# Designing an antibody Fv against a Frankia heme-binding protein

A histidine near the end of a helix was the landmark of this site on the target, a heme-binding protein from Frankia. Both chains of the starting antibody Fv reached it, and the heavy chain also lay against a neighboring helix.

Target sequence: MTVSLEDARRIIAAGERYAIHLGQPVNLAVVDHAGILVAHVRMDNARLGTVDISVDRACAARASALPSRLVNHTGGELGGGEPGDDGWFRPSSAAGSGLTGAVPLWRNGLIVGAVGVSGGPTPHDEAIARAAAAAY

Starting design: VH: EVQLEESGPELVKPGASVKISCKASGYTSTLDLSNWLRQKPGQGLEWIGWVYQDLTGYNEKFKDKATLTADTSSSIVYMHLSSLTSDDNAVYFCTRTPPTDDYSYWGEGTLLTVSS VL: DILMTQTPLSLPVSLGDQASISCRSSQSSQNSRGLYSLEWYLQKPGQSPTLLIYKFSNRASGVPDRFSGSGSGTDFTLKISRVEAEDLGVYYCFQIGPGQYTFGAGTKLEVK

Predicted complex (target, then binder):
Amino acid sequence: MTVSLEDARRIIAAGERYAIHLGQPVNLAVVDHAGILVAHVRMDNARLGTVDISVDRACAARASALPSRLVNHTGGELGGGEPGDDGWFRPSSAAGSGLTGAVPLWRNGLIVGAVGVSGGPTPHDEAIARAAAAAY
Amino acid sequence: EVQLEESGPELVKPGASVKISCKASGYTSTLDLSNWLRQKPGQGLEWIGWVYQDLTGYNEKFKDKATLTADTSSSIVYMHLSSLTSDDNAVYFCTRTPPTDDYSYWGEGTLLTVSS
Amino acid sequence: DILMTQTPLSLPVSLGDQASISCRSSQSSQNSRGLYSLEWYLQKPGQSPTLLIYKFSNRASGVPDRFSGSGSGTDFTLKISRVEAEDLGVYYCFQIGPGQYTFGAGTKLEVK
């Protein structure tokens, strides 16, 4: 079971609406249950270099939702980013704030994908990601 | 029908704090983007900040004056104003934008009077 | 900060006249960034603002056809084709865009 293109379009449209209400241009990315990109939108004037960050955030949110027994040769460590660095390529799951700019997507208790958002301050990116995910 | 009910008028002394509430009814409001604004007597509207669940953003002018919170289980958002002076005399409005709407609903306003 | 210039500040009219109110954003007269939304509000005395126009030109539910919004770039206009007594009050524009989240100073529409 995985997020469909139709779902991804609805998710992204909801995120864009909230981004517009916040006055915050962003990139939004939806990945499927395997971490493969389904859809991506770049809003006009989104900050340079945040296309890849939105995708990486979606992938990280999906990865952090997997059961730990599926992580074999990594020593239990997921990829990481440093808090407060605009060059984030993968957020740390140990961050004290808990804000990642990305939300996993669930159906019937199973991971079906994730949405990632990048372009503004972390609270803006997180709010947009939550609003997008709620449209699923 | 969507309705926003703000708490009633407040009369306080300089230096006090106040907490203003905004309750939504007519729909479930866990997904609203909520805003607070004020209007001083005879003046225009000033934006204070937004709240969405446990997330907030502030106009820099108000970041040391206002604290916004939401109680999604009761459909109420709150604004706490601190260190009040007569410069804070205004009507304070809440707005709420449901996730299905392209525009906001407005509360009727809360009159705040700070007097010595 | 970004300024929102609203003109005129006072607009005396006779009932039945056409009225026109302008709103201009000070950000980027070169138009390097666009607005996501521009809204128009009417505030009648002793009341909260009421939405008239959202997303530049869409009338909110229940708003009469005599109200129309137009404009592009940094310049926007609200028109009232025939002013009625219930239209009197203060009109505000509100802009949302990258780095833009501001109200205009208001235009008071009043009888001559």
């Amino acid at each position: 079971m995985t997020v469909s293109l139709e779902d991804a379009r609805r998710i992204i449209a909801a995120g864009e609406r909230y981004a517009i209400h916040l006055g915050q241009p962003v990139n939004l990315a939806v990945v499927d249950h395997a971490g493969i990109l389904v859809a991506h939108v770049r809003m006009d004037n989104a900050r340079l270099g945040t296309v890849d960050i939105s995708v990486d955030r979606a992938c990280a949110a999906r990865a952090s939702a997997l059961p730990s027994r599926l992580v074999n040769h990594t020593g239990g460590e997921l990829g990481g980013g440093e808090p407060g660095d605009d060059g984030w390529f993968r957020p740390s799951s140990a961050a004290g704030s808990g804000l990642t700019g990305a939300v996993p997507l669930w159906r019937n208790g199973l991971i079906v994908g994730a949405v990632g958002v990048s372009g503004g301050p972390t609270p803006h990116d997180e709010a947009i990601a939550r609003a997008a995910a709620a449209a699923y | 029908e969507v309705q926003l009910e703000e708490s009633g008028p407040e009369l306080v002394k300089p230096g006090a704090s106040v907490k203003i509430s905004c309750k939504a009814s007519g729909y479930t409001s866990t997904l609203d983007l909520s805003n607070w604004l004020r209007q001083k007597p005879g003046q225009g509207l000033e934006w204070i900040g937004w709240v969405y669940q446990d997330l907030t953003g502030y106009n820099e002018k108000f970041k040391d004056k206002a604290t916004l919170t939401a109680d999604t289980s009761s459909s109420i958002v709150y604004m706490h104003l601190s260190s009040l002076t007569s410069d804070d005399n205004a009507v304070y409005f809440c707005t709420r934008t449901p996730p299905t709407d392209d525009y906001s609903y407005w509360g009727e306003g809360t009159l705040l009077t700070v007097s010595s | 900060d970004i300024l929102m210039t609203q003109t005129p500040l006072s607009l005396p009219v006779s009932l039945g006249d056409q009225a026109s109110i302008s709103c201009r954003s000070s950000q980027s007269s070169q138009n390097s960034r666009g607005l996501y939304s521009l809204e128009w509000y009417l505030q009648k005395p002793g009341q909260s603002p009421t939405l008239l126009i959202y997303k530049f030109s869409n009338r909110a539910s229940g708003v009469p056809d005599r109200f129309s919004g137009s404009g592009s770039g940094t310049d926007f206009t609200l028109k009232i084709s025939r002013v009625e007594a219930e239209d009197l009050g203060v009109y505000y524009c509100f802009q949302i865009g990258p780095g833009q989240y501001t109200f205009g100073a208001g235009t008071k529409l009043e009888v001559k």

All structures, and all verdicts on whether a swap helped binding, were computed rather than measured. Numbering ran sequentially along each chain, not by an antibody scheme, which made that histidine target H21. Each round was compared with the best design so far, called the reference.

Round 1. Due to a swap of Y to E at light-chain position 101, the predicted interaction was undermined. The tyrosine, in CDR-L3, had rested against target H21, whereas the glutamate variant could not be placed reliably on the target. A small, charged side chain was probably a poor substitute for an aromatic ring beside the histidine. The tyrosine stayed.

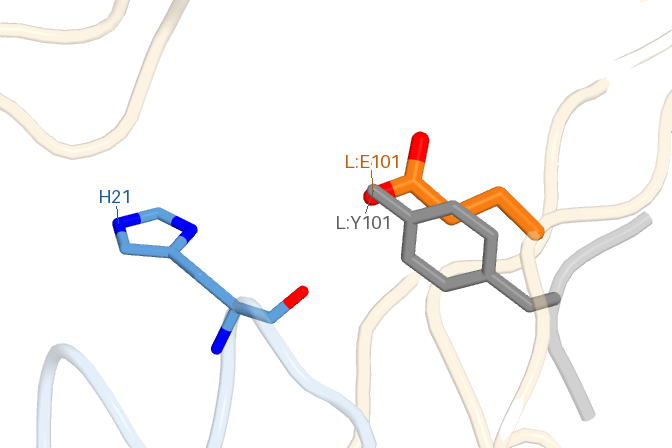
Y to E at light-chain position 101, laid onto the earlier pose near target H21, with the old side chain gray, the new one orange and the target blue. Dashes in these pictures mark polar contacts in a single prediction; the text follows the consensus of the predictions, so the two can differ.

Round 2. Scoring I to K at light-chain position 96 suggested better binding in the model. This CDR-L3 residue lay against target H21 both before and after, and light-chain P98 gained a contact with target Q24. Lysine has a long hydrocarbon stem, so it may have preserved the packing while adding a polar tip suited to the surroundings. This variant became the reference.

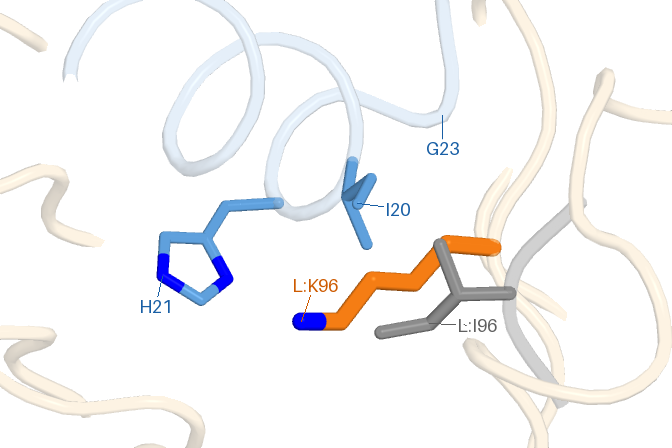
I to K at light-chain position 96, with target I20, H21 and G23.

Round 3. When introduced into this binder, L to A at heavy-chain position 31 was predicted to impair binding. The CDR-H1 leucine had made a backbone hydrogen bond to target Y18 and leaned on target A134, but alanine only grazed Y18. Since alanine has the same backbone groups, the larger side chain may have helped hold them in position. The swap was dropped.

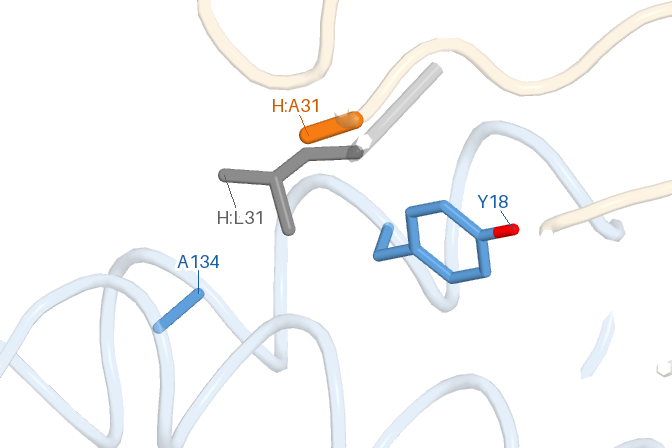
L to A at heavy-chain position 31, with target Y18 and A134.

Round 4. Following L to F at heavy-chain position 55, the modelled complex was far less stable. The leucine, in CDR-H2, had nestled among target L99, E126, A127 and R130. With phenylalanine, no trustworthy arrangement of the complex emerged. Both residues are hydrophobic, so the likely problem was the size and shape of the rigid ring. The reference kept its leucine.

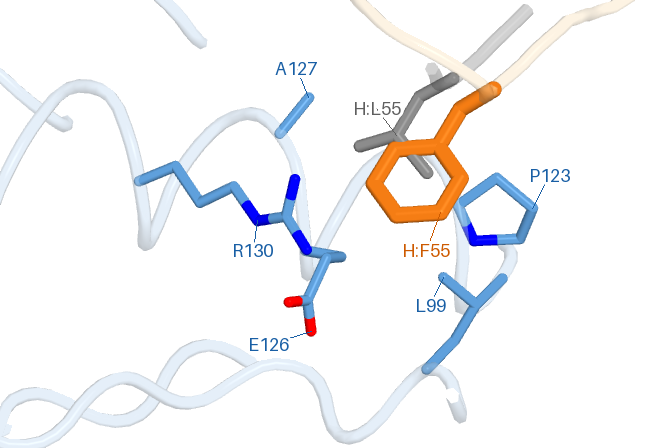
L to F at heavy-chain position 55, with target L99, P123, E126, A127 and R130.

Round 5. Calculations indicated that Y to L at heavy-chain position 52 favored complex formation. The CDR-H2 tyrosine had touched target Y18, A127, R130 and A131, of which leucine retained Y18 and A127. Heavy-chain L31 also lost contact with target A134, as did light-chain P98 with target Q24. Leucine may have fitted more comfortably between the helices, but the contacts alone did not explain the gain. The swap joined light-chain K96 in the reference.

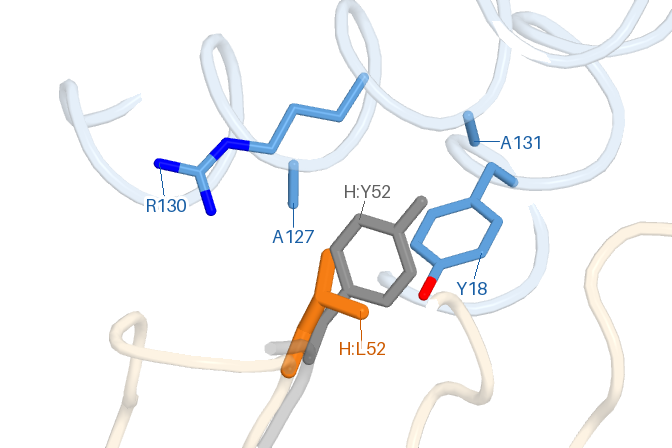
Y to L at heavy-chain position 52, with target Y18, A127, R130 and A131.

Round 6. With D to E at heavy-chain position 101, the predicted interaction was essentially undisturbed. Either residue at this CDR-H3 position made a backbone hydrogen bond to target H21, which plausibly made the extra side-chain length unimportant. Light-chain P98 regained its contact with target Q24, to no clear benefit. The aspartate was retained.

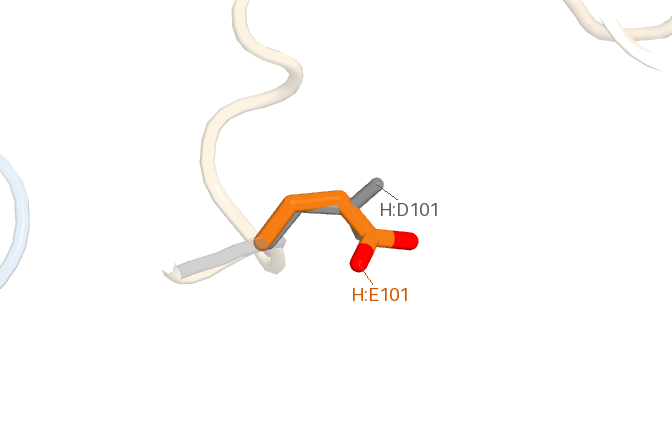
D to E at heavy-chain position 101, with no target residue close enough to be drawn.

Round 7. Scoring Q to R at light-chain position 30 suggested little change in predicted binding. Glutamine and arginine alike only brushed target N45 from CDR-L1. The added positive charge apparently found no partner at this edge of the site, and the reference stood.

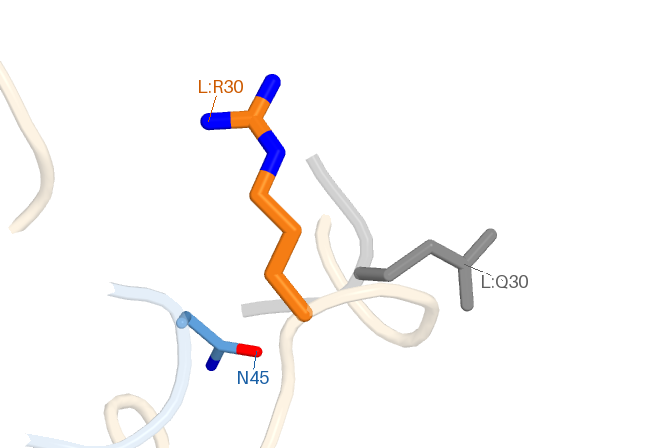
Q to R at light-chain position 30, with target N45.

Round 8. Introduced into the reference, L to E at heavy-chain position 31 severely impaired computed binding. Leucine had still supplied its backbone hydrogen bond to target Y18, while the glutamate variant had no dependable binding position. Together with the alanine result, this suggested a need for nonpolar bulk, with a charge perhaps costlier because it must shed water to enter an interface. Leucine remained.

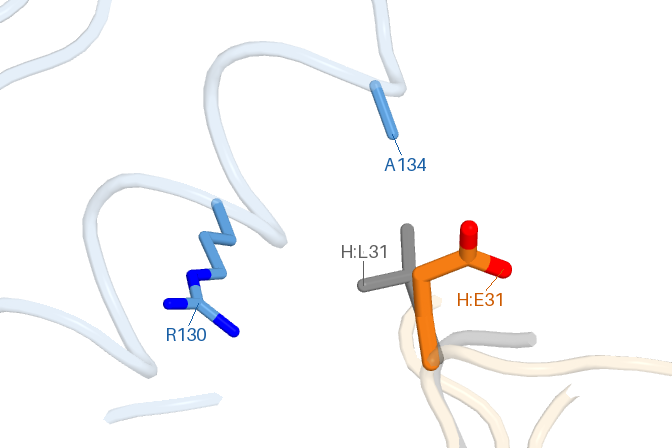
L to E at heavy-chain position 31, laid onto the earlier pose, with target R130 and A134.

Round 9. Following T to W at heavy-chain position 100, the complex was predicted to be less stable. The CDR-H3 threonine had only skimmed target R17, and the much larger tryptophan did no more, although light-chain P98 picked up target Q24. These contacts left the decline unexplained, but the extra bulk may have disturbed the loop. The swap was discarded.

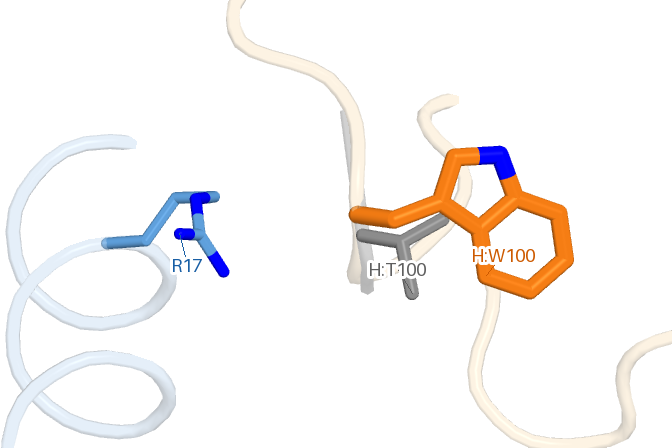
T to W at heavy-chain position 100, with target R17.

Round 10. The calculations indicated that L to V at heavy-chain position 55 strongly disfavored complex formation. Leucine had lain along target E126, A127 and R130, whereas valine met only target P123. A restored contact between heavy-chain L31 and target A134 did not compensate. With both a larger and a smaller hydrophobic residue faring badly, this spot seemed to require leucine's particular reach and shape. The reference was unchanged.

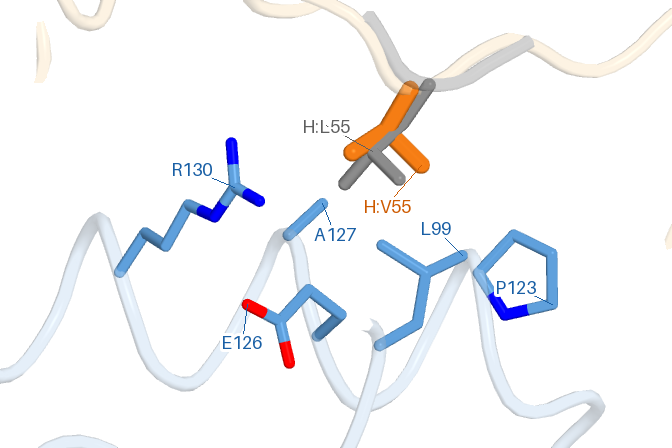
L to V at heavy-chain position 55, with target L99, P123, E126, A127 and R130.

Round 11. Due to K to S at light-chain position 96, the modelled interaction was weakened. In the current reference, lysine both pressed against target H21 and hydrogen-bonded to its backbone. Serine bonded to the backbone of target I20 instead. Heavy-chain T97 and P99 gained backbone hydrogen bonds to target Y18 and R17, respectively, while heavy-chain L52 lost target A127. Lysine was kept, its advantage perhaps lying in a combination of length and a hydrogen-bond donor that neither serine nor isoleucine offered.

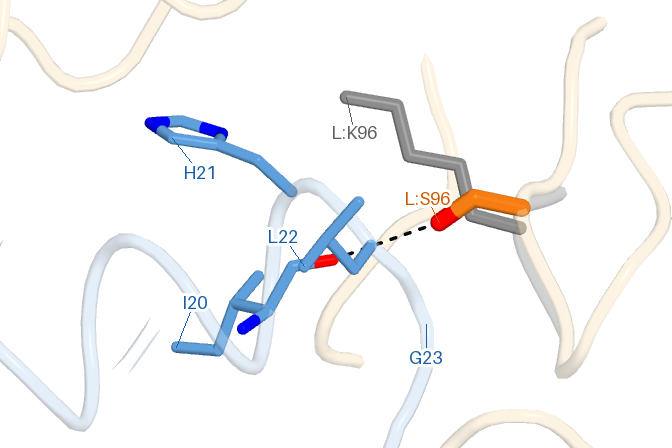
K to S at light-chain position 96, with target I20, H21, L22 and G23.

Round 12. Scoring W to K at heavy-chain position 50 pointed to far poorer predicted binding. The CDR-H2 tryptophan had covered target L22, P123, H124 and A127 and formed a hydrogen bond with H124. The lysine variant's placement was too uncertain to interpret. A flexible, charged chain presumably could not replace a broad ring system bridging the helices, and tryptophan stayed.

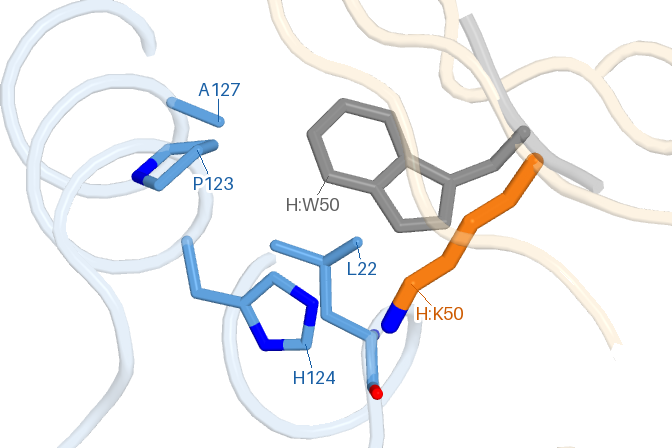
W to K at heavy-chain position 50, laid onto the earlier pose, with target L22, P123, H124 and A127.

Round 13. Once introduced, Y to L at heavy-chain position 103 was predicted to impair binding greatly. The CDR-H3 tyrosine had made only glancing contact with target H21, and leucine made no consistent contact with the target. So small a loss did not account for so large an effect. The ring may instead have supported the loop or the pairing of the antibody chains. It was retained.

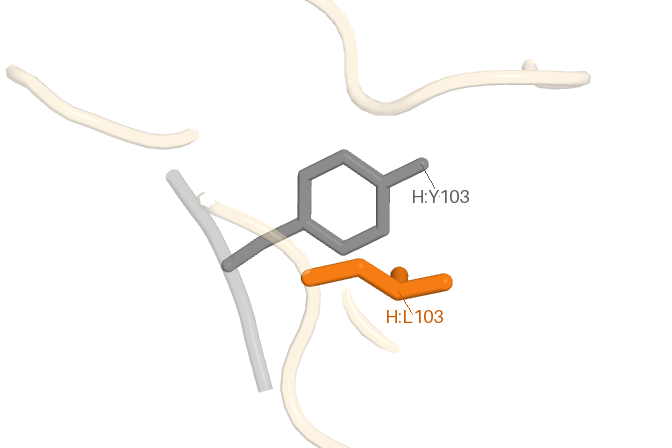
Y to L at heavy-chain position 103, with no target residue near enough to be shown.

Round 14. Following N to F at light-chain position 31, the modelled complex was more stable. The CDR-L1 asparagine had scarcely reached target N45. Phenylalanine settled against target I20, G23, Q24, P25 and M43, and its backbone hydrogen-bonded to that of target D44. Light-chain Q30 also gained a hydrogen bond to target D44, and light-chain L35 met target I20. Hydrogen bonds were lost between the heavy-chain L33 backbone and target Y18, and between light-chain Y101 and the target H21 backbone. Covering a largely nonpolar patch probably outweighed those losses, and the swap was carried forward.

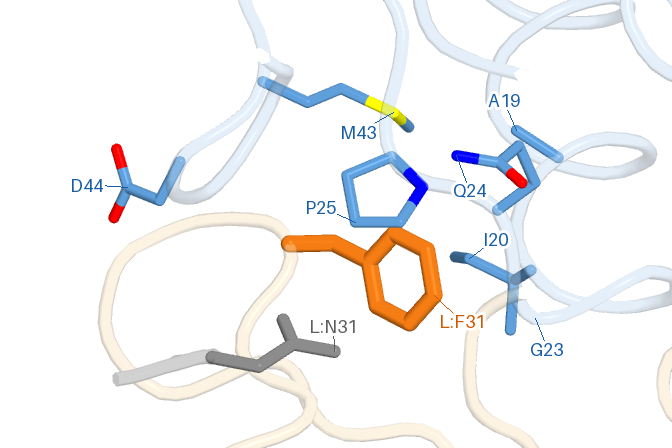
N to F at light-chain position 31, with the old binder laid onto the new pose beside target A19, I20, G23, Q24, P25, M43 and D44.

The best design overall combined Y to L at heavy-chain position 52, I to K at light-chain position 96 and N to F at light-chain position 31. It was predicted to bind far better than the start, and its interface was modelled with confidence.

Final design: VH: EVQLEESGPELVKPGASVKISCKASGYTSTLDLSNWLRQKPGQGLEWIGWVLQDLTGYNEKFKDKATLTADTSSSIVYMHLSSLTSDDNAVYFCTRTPPTDDYSYWGEGTLLTVSS VL: DILMTQTPLSLPVSLGDQASISCRSSQSSQFSRGLYSLEWYLQKPGQSPTLLIYKFSNRASGVPDRFSGSGSGTDFTLKISRVEAEDLGVYYCFQKGPGQYTFGAGTKLEVK

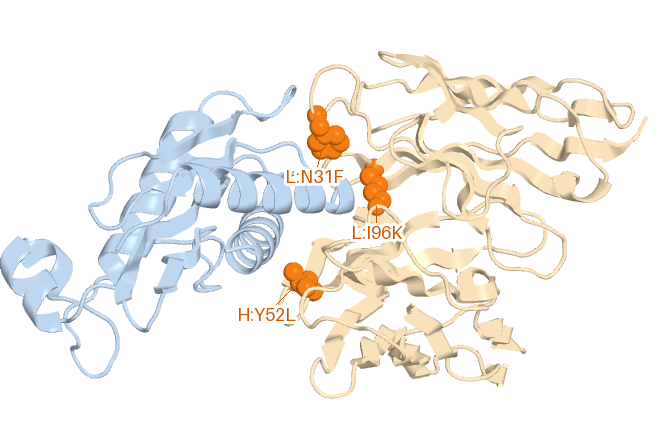
The final complex, with the target pale blue, the binder pale orange and the side chains that differed from the start as orange spheres.

Along the target's helices, the predictions favored closely fitted hydrophobic side chains: heavy-chain W50 over target L22, P123 and H124, and leucines at heavy-chain positions 31, 52 and 55 around target Y18, A127 and R130. Heavy-chain D54 and D102 formed salt bridges with target R130 and R17, respectively, though neither was varied. Near target H21, the preference was for a long hydrogen-bond donor at light-chain position 96, with tyrosines at light-chain position 101 and heavy-chain position 103. An aromatic ring at light-chain position 31 extended the interface onto the target's loops around P25 and M43.

The predictions argued against putting charges in place of heavy-chain L31, heavy-chain W50 or light-chain Y101. They also disfavored shortening heavy-chain L31 or light-chain K96, resizing heavy-chain L55 in either direction, and adding a bulky ring at heavy-chain position 100.